# An antibody Fv against a carboxymuconolactone decarboxylase-like protein

The target, a carboxymuconolactone decarboxylase-like domain-containing protein from Bacillota: MSYIDERKENGEMNKELVKSAPEIMKAFGDLHAEYTKESATTLVEKEMVALGISITIKCIPCMLAHITSFKKAGGTREQLVDVIKTCILMNGGPGTAYGAKALKMYDELD

The starting Fv, with its heavy (H:) and light (L:) chains each numbered sequentially: VH: EVQLVESGAEVKKPGASVKVSCKASGYDIDDDDMTWVRQAPGQGLEWMGWILTYDGLMNYAQRLQGRVTMTTDTSTSTAYMELRSLRSDDTAVYYCARIIYRIRGENVNALDPWGQGTLVTVSS VL: DIQMTQSPSSLSASVGDRVTITCRASQSVRKKLNWYQQKPGKAPKLLISAASILLSGVPSRFSGSGSGTDFTLTISSLQPDDFATYYCQQSYDSPYTFGQGTKLEIK

Backbone model:
Amino acid sequence: MSYIDERKENGEMNKELVKSAPEIMKAFGDLHAEYTKESATTLVEKEMVALGISITIKCIPCMLAHITSFKKAGGTREQLVDVIKTCILMNGGPGTAYGAKALKMYDELD
Amino acid sequence: EVQLVESGAEVKKPGASVKVSCKASGYDIDDDDMTWVRQAPGQGLEWMGWILTYDGLMNYAQRLQGRVTMTTDTSTSTAYMELRSLRSDDTAVYYCARIIYRIRGENVNALDPWGQGTLVTVSS
Amino acid sequence: DIQMTQSPSSLSASVGDRVTITCRASQSVRKKLNWYQQKPGKAPKLLISAASILLSGVPSRFSGSGSGTDFTLTISSLQPDDFATYYCQQSYDSPYTFGQGTKLEIK
């Protein structure tokens, strides 16, 4: 199964969660809107931080979502490599394993 | 060709609800996010909110909180906007529009294309 | 919310005239500003993004400029097809608000 397919599956599961818990998921959407507002950091910079966190906690669904947002915001492959270097410095082996997955997601996801 | 085709005009009474559909063709609705905008007769454009069509996360204009729901149906490539507890000042043309995030390397968050618009008339 | 104020509210001009429409934001939106054209009975059409980037298929007589709080849309030589209402929209912070519109009438 490609990461394109996995992302679609995660999205469909999340839509079912939205149907099942609409109020909390509405509040989460508002949090997302606040997160994307212009501030001291650009959206690309925010997504780089989110990717560092997502790789570190080993959340594949989070990585898929944030790679998507990162690319939409104009994040480059070279910037992602720099995030991965930090993950390797801080996490060692897991940083390499999940960093490699993030890089493949970037290359596969549109 | 990317197109958004909206449902037909509706006449409603105060207190009723309306659900406007927006069918996407020429692309998968899950690939791009959607904004809803309305325009009262003779008035300007009012941003209503967005939905991330892929996972269903949404953000609504504060003025519409509690009355609006935006959803998608991937199987029919259709987005929906439901407005409840209608009032006469909800009379407007309702547009769906696809969000474009980047043009020539710049982050823009612009709206293209738009649906043709759905007139909703709320009258007693 | 960021308020967008357009001027003038309406404007009459002749074919061949140079037309300038202004848009002012209540706070800096950097270059996150879009311009739309709307003809009667039609949906808006995106003309310009990021203050100055013309979309493909938009005639070169249209141009945009500005940054921060003050923006302009210019039509260098007005054509009959250009009579419409023009809207600016900031895309800096949600809610992504629109200006109130400028109606351009051709004499």

Nothing here is measured in a lab: every structure and every effect is a computed prediction.

## CDR-L3 and CDR-H2

Let's begin with L:Asp93→Ser, which is predicted to bind worse than the starting design. The aspartate lies against target Lys37 and hydrogen-bonds to the backbone of target Glu38. With serine, the model finds no convincing placement for the binder, so we can only infer that an acid suits this spot beside a lysine.

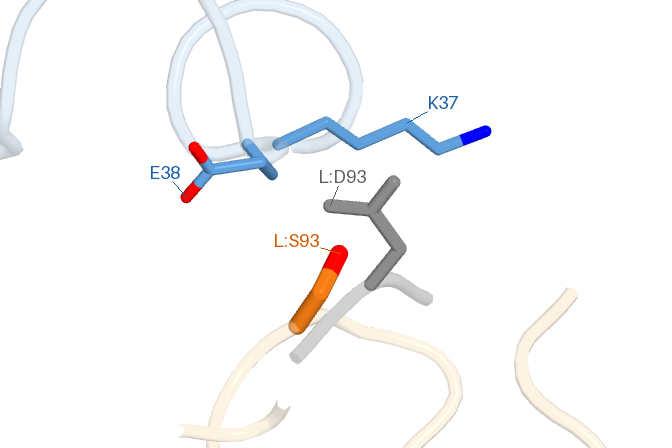
L:Asp93→Ser beside target Lys37 and Glu38, with the old side chain in gray, the new one in orange and target residues in blue. Only one of the repeated predictions is pictured each time, with dashes for its possible hydrogen bonds; the discussion ignores those that don't recur across predictions.

In silico, H:Asp55→Tyr should leave affinity about where it is. The aspartate rests on target Asn14 and makes a backbone hydrogen bond with it, while the tyrosine leans on Ala65 instead. Nearby, H:Leu57 picks up Met25, and the salt bridge to Lys72 passes from H:Asp33 to H:Asp32. These trades seem to cancel, and we keep the aspartate.

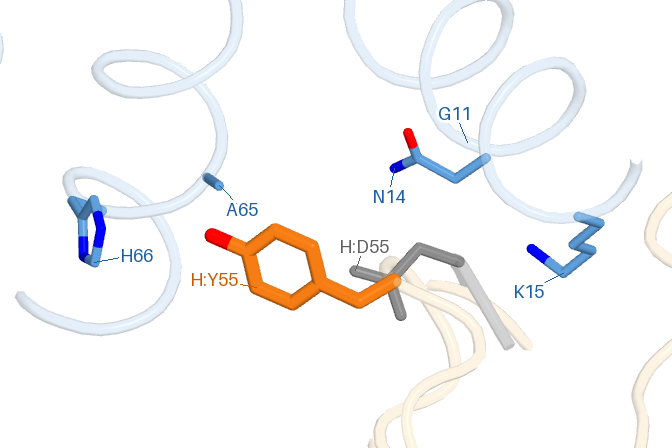
H:Asp55→Tyr with target Asn14, Lys15 and Ala65.

Swap in H:Tyr54→Gly and we get a stronger predicted binder. The tyrosine lies across target Arg7 and Gly11, whereas glycine only grazes Gly11, Glu12 and Lys15. Why would removing a side chain help? Look next door: H:Asp55 now forms a salt bridge with Arg7, which the ring may have been obstructing. This variant becomes our working design.

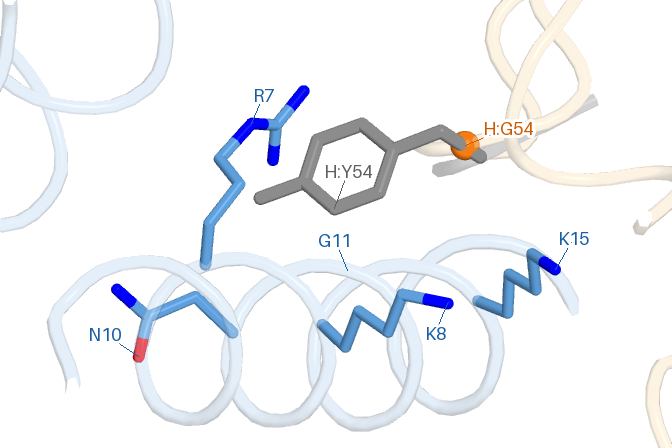
H:Tyr54→Gly near target Arg7, Gly11 and Lys15.

Against the target, the H:Asn59→Leu variant performs far worse in the model than the working design. The asparagine hydrogen-bonds to target Asp30, and the variant yields no reliable complex. Leucine is similar in size but cannot donate that bond, so it plausibly leaves the target's carboxylate facing a hydrocarbon.

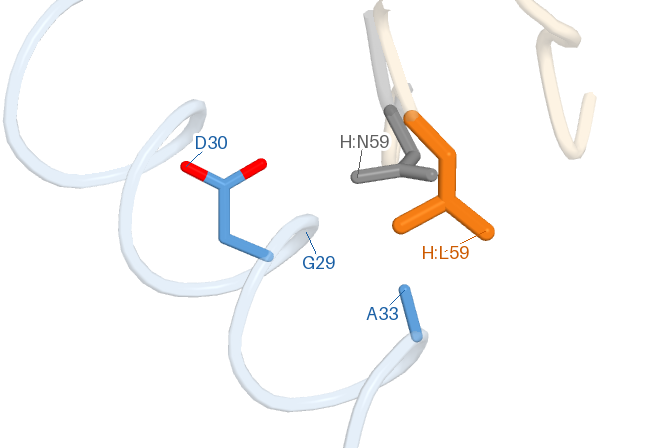
H:Asn59→Leu, laid onto the earlier design's pose, with target Gly29, Asp30 and Ala33.

## The loops facing target Lys72

Versus the working design, H:Arg102→Trp is predicted to bind far worse. This CDR-H3 arginine stretches over target Lys72 and Gly74, where a helix gives way to a loop. We have no trustworthy structure with tryptophan, but a broad, rigid ring may be unable to follow that surface as a flexible chain does.

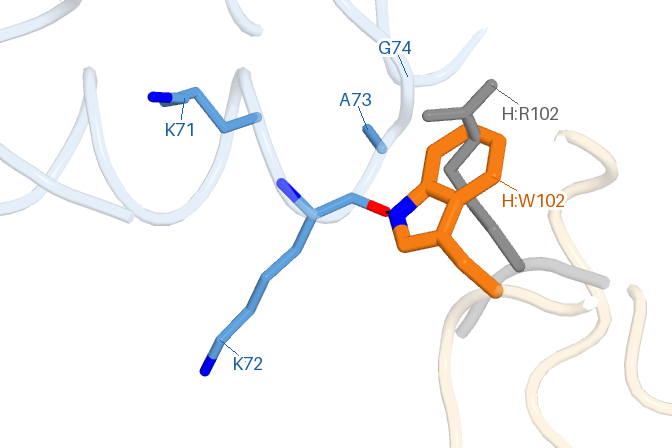
H:Arg102→Trp with target Lys71, Lys72, Ala73 and Gly74.

In silico, H:Asp31→Thr should make little difference to affinity. This CDR-H1 aspartate only brushes target Lys8 and Lys72, and threonine brushes Lys72 alone. Its neighbor H:Asp30 loses a salt bridge to Lys15, apparently at little cost. The working design stays as it is.

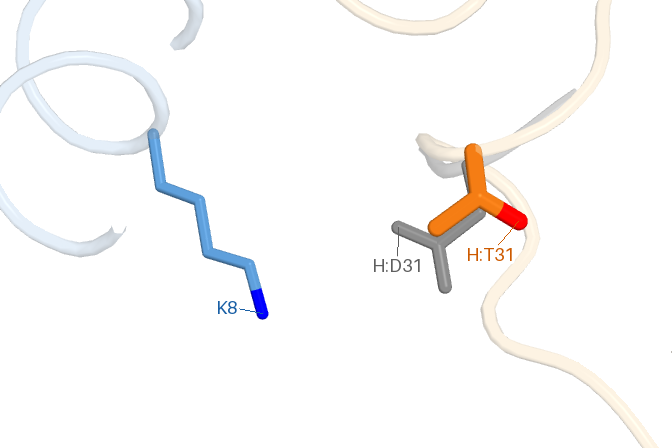
H:Asp31→Thr near target Lys8.

## Target Glu38 and the helix carrying Arg7

Make L:Arg30→Tyr and L:Tyr92→Gln together, and the binder comes out stronger in the prediction. Both positions face target Glu38. At position 30, a salt bridge gives way to a ring lying against the glutamate. At 92, glutamine keeps the tyrosine's contact and adds a hydrogen bond to the Glu38 backbone.

Elsewhere, L:Lys32 joins in on Glu38 and H:Leu57 reaches His32, although H:Gln65 loses its hydrogen bond to Lys26 and L:Asp93 comes near the like-charged Glu34. A snugger fit around Glu38 may explain the gain, but we cannot split the credit between the substitutions. Both enter the working design.

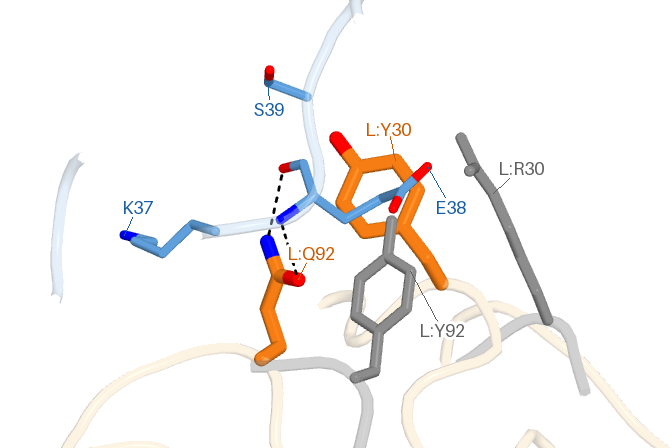
L:Arg30→Tyr and L:Tyr92→Gln around target Lys37, Glu38 and Ser39.

The variant combining H:Asp32→Thr and H:Gly56→Lys is computed to perform far worse than the working design. The aspartate sits just within reach of target Lys72, and the glycine just within reach of Lys15 and Val18. No dependable pose emerges for the variant. It removes an acid near one lysine and adds a long, positive side chain near another, so either substitution could be responsible.

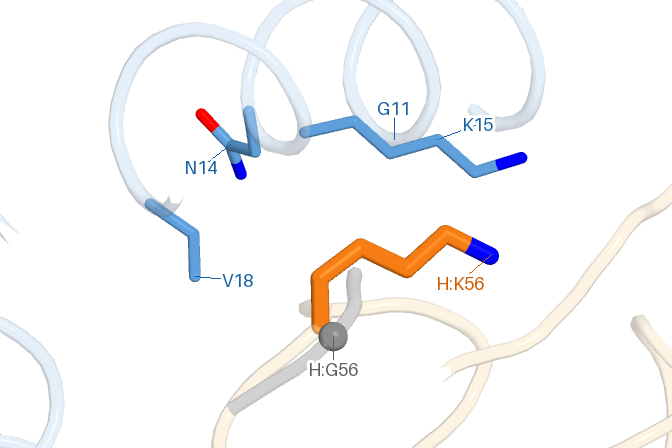
H:Gly56→Lys, one of the pair, with target Asn14, Lys15 and Val18.

Compared with the working design, H:Gly54→Met is predicted to bind better. Where glycine hardly meets the helix, methionine settles against target Arg7 and Lys8, and the salt bridge from H:Asp55 to Arg7 survives. Arginine and lysine have hydrocarbon stems, and a slender, flexible side chain can probably lie along them without crowding its neighbor. L:Lys32 also gains a salt bridge to Glu38, while H:Asp33 loses its own to Lys72. We carry the methionine forward.

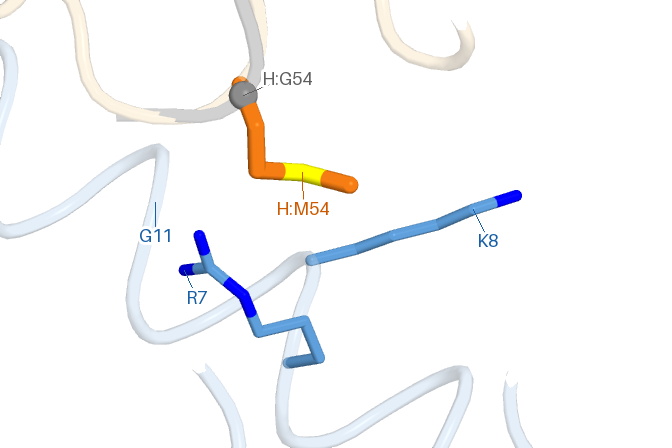
H:Gly54→Met with target Arg7, Lys8 and Gly11.

In silico, L:Tyr30→Lys should lower affinity. That may surprise you, because lysine keeps the tyrosine's contact with target Glu38 and adds a salt bridge. But L:Lys32 already pairs with that glutamate, so a second positive charge may offer little. And although H:Asp33 regains Lys72, the heavy chain loses backbone hydrogen bonds from H:Asp31 to Lys72 and from H:Asp55 to Lys15, plus the contact between H:Leu57 and Met25. Tyrosine stays.

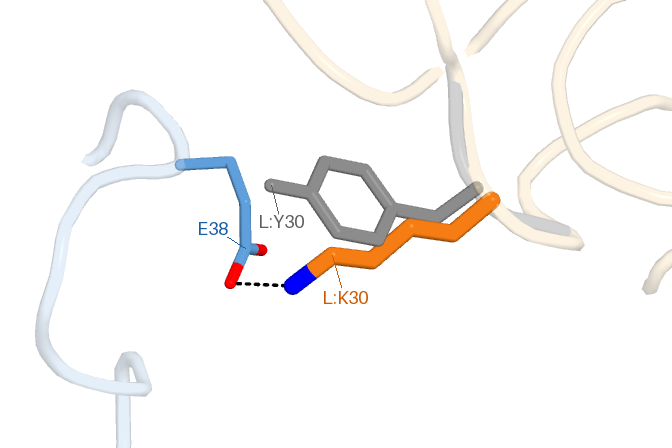
L:Tyr30→Lys at target Glu38, with the old binder laid onto the new pose.

Swap in L:Lys32→Arg and the modelled binding is much like the working design's. Both side chains lie against target Glu38 and form a salt bridge with it. Arginine also touches Lys37 and hydrogen-bonds to the Thr36 backbone, with no clear benefit. The shared positive charge may be what counts, and we keep lysine.

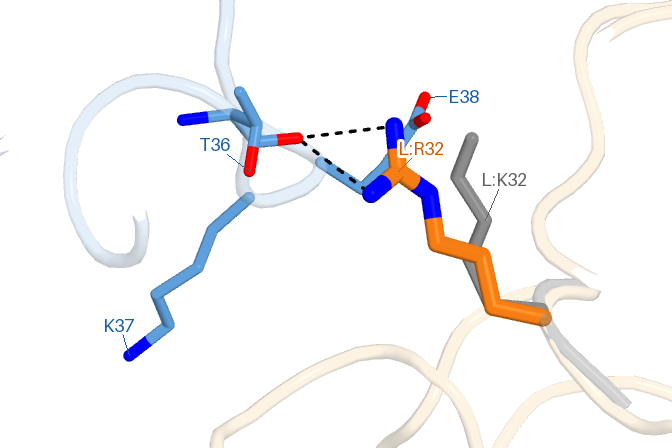
L:Lys32→Arg with target Thr36, Lys37 and Glu38.

Against the target, the H:Thr53→Leu variant is predicted to do worse than the working design. Both residues make the same backbone hydrogen bond with target Lys15, so the difference seems to lie in the neighbors: H:Asp55 loses its backbone bond to Lys15, and H:Leu57 loses Met25. Perhaps the small, polar threonine helps CDR-H2 hold its shape.

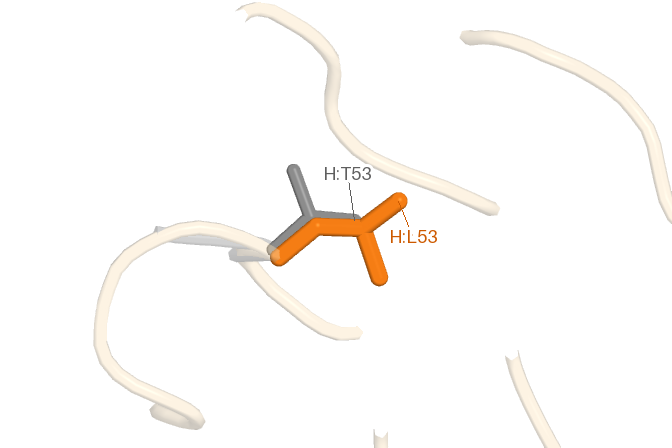
H:Thr53→Leu, with no target residue close enough to be drawn.

## Across the heavy and light loops

Versus the working design, H:Met54→Tyr together with H:Ile99→Arg is expected to bind far worse. The tyrosine covers target Arg7 and Gly11 in place of Arg7 and Lys8. H:Asp55 loses both its salt bridge to Arg7, which now pairs with H:Asp31, and its backbone bond to Lys15. H:Thr74 lets go of Lys15 too. That fits our suspicion about the ring. However, although neither residue at 99 holds a steady contact with the target, a new charge there could disturb CDR-H3, so we cannot blame tyrosine alone.

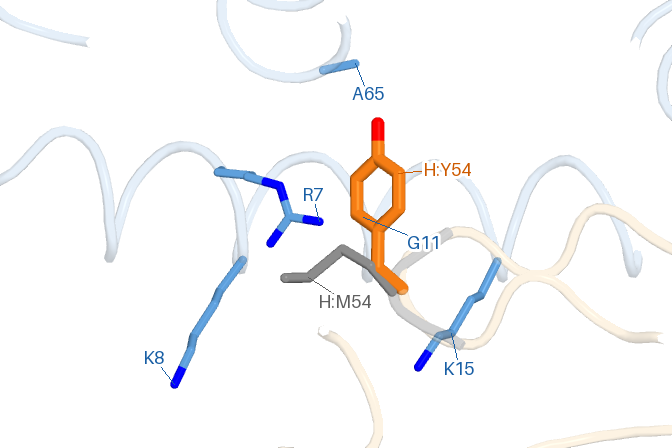
H:Met54→Tyr, one of the pair, with target Arg7, Lys8, Gly11 and Lys15.

In silico, H:Glu106→Lys with L:Asp93→Glu should not appreciably alter affinity. Position 106 has no lasting contact with the target in either form. At 93, glutamate keeps the packing and salt bridge that aspartate now has with target Lys37, and avoids the close approach to Glu34. Meanwhile, CDR-H3 gives up contacts with Ala73 and gains a hydrogen bond to the Lys71 backbone, and H:Asp33 pairs with Lys72 again. Either acid seems workable at 93, but neither substitution is kept.

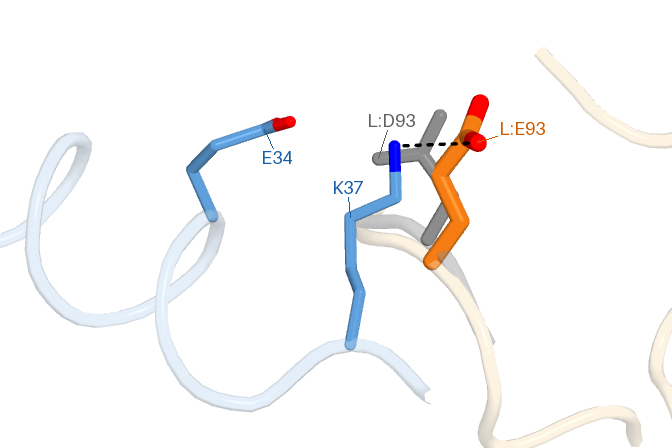
L:Asp93→Glu, one of the pair, with target Glu34 and Lys37.

Put in H:Met54→Asp and we have a weaker predicted binder. Aspartate forms a salt bridge with target Arg7, but gives up methionine's packing along Arg7 and Lys8. H:Asp33 regains Lys72, yet the backbone bonds from H:Asp31 to Lys72 and H:Asp55 to Lys15 disappear, as does H:Leu57's contact with Met25. Since H:Asp55 already pairs with Arg7, a second acid is probably worth less than the packing it replaces.

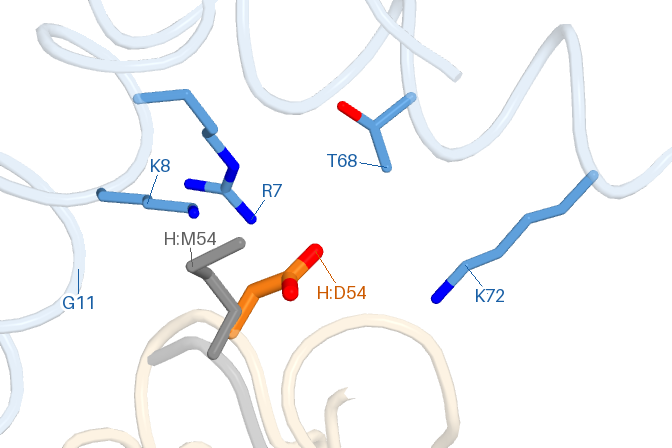
H:Met54→Asp with target Arg7, Lys8 and Gly11.

In the model, the H:Trp50→Leu variant performs on par with the working design. Tryptophan rests on target Ala33, while the smaller leucine has no steady partner. H:Leu57 also loses Met25, Gly29 and His32. The contacts don't explain why this costs so little, and the tryptophan stays.

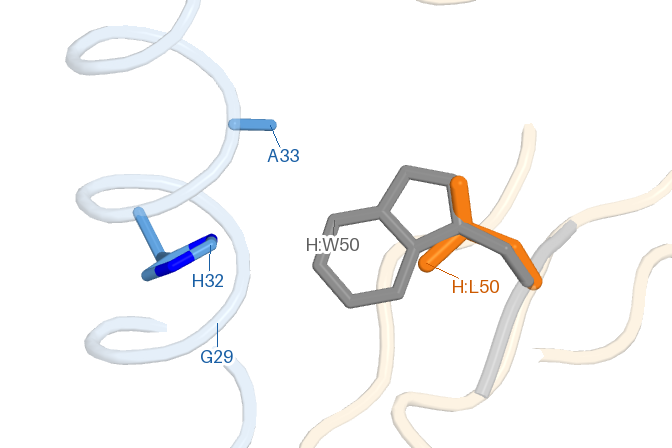
H:Trp50→Leu with target Gly29, His32 and Ala33.

Versus the working design, L:Gln92→Asn is predicted to bind about equally well. The shorter amide still lies against target Glu38 and hydrogen-bonds to its backbone, which suggests that the amide matters more than its reach. H:Arg102 slips off Ala73, and L:Asp93 is no longer close to Glu34. We keep glutamine.

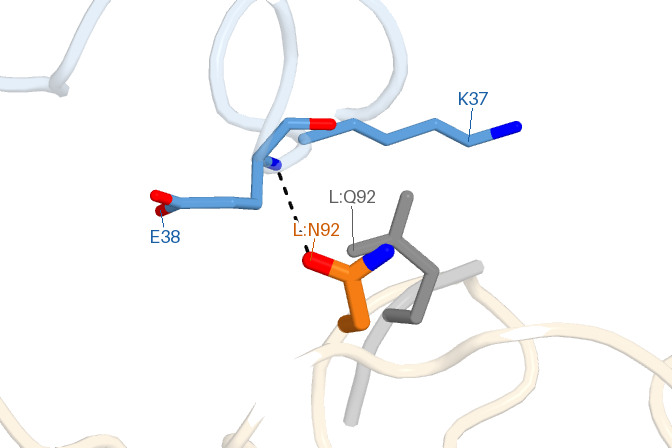
L:Gln92→Asn with target Lys37 and Glu38.

## The whole interface

The best design overall carries H:Tyr54→Met, reached by way of glycine, along with L:Arg30→Tyr and L:Tyr92→Gln. It is predicted to bind far better than the start, though its modelled interface is only moderately confident.

Its sequence: VH: EVQLVESGAEVKKPGASVKVSCKASGYDIDDDDMTWVRQAPGQGLEWMGWILTMDGLMNYAQRLQGRVTMTTDTSTSTAYMELRSLRSDDTAVYYCARIIYRIRGENVNALDPWGQGTLVTVSS VL: DIQMTQSPSSLSASVGDRVTITCRASQSVYKKLNWYQQKPGKAPKLLISAASILLSGVPSRFSGSGSGTDFTLTISSLQPDDFATYYCQQSQDSPYTFGQGTKLEIK

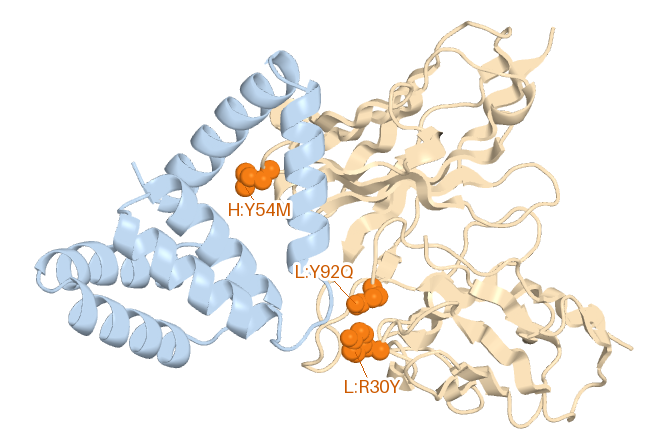
The final complex, with the target in pale blue, the binder in pale orange and the side chains that differ from the start as orange spheres.

So what does this target want? In CDR-H2, the predictions favor a flexible, nonpolar side chain at H:54 along target Arg7 and Lys8, with H:Asp55 free to pair with Arg7. They prefer threonine to leucine at H:53, and a hydrogen-bond donor at H:59 for target Asp30. In CDR-H3, they favor arginine at H:102, lying over target Lys72 to Gly74.

On the light chain, they favor surrounding target Glu38 with tyrosine at L:30, lysine or arginine at L:32 and an amide at L:92, while an acid at L:93 faces Lys37.

They argue against tyrosine at H:54, leucine at H:59, tryptophan at H:102, serine at L:93, and the pairing of H:Thr32 with H:Lys56. And they warn against adding a charge just because its opposite is nearby: at both L:30 and H:54, a new salt bridge to an already paired target residue comes with weaker predicted binding.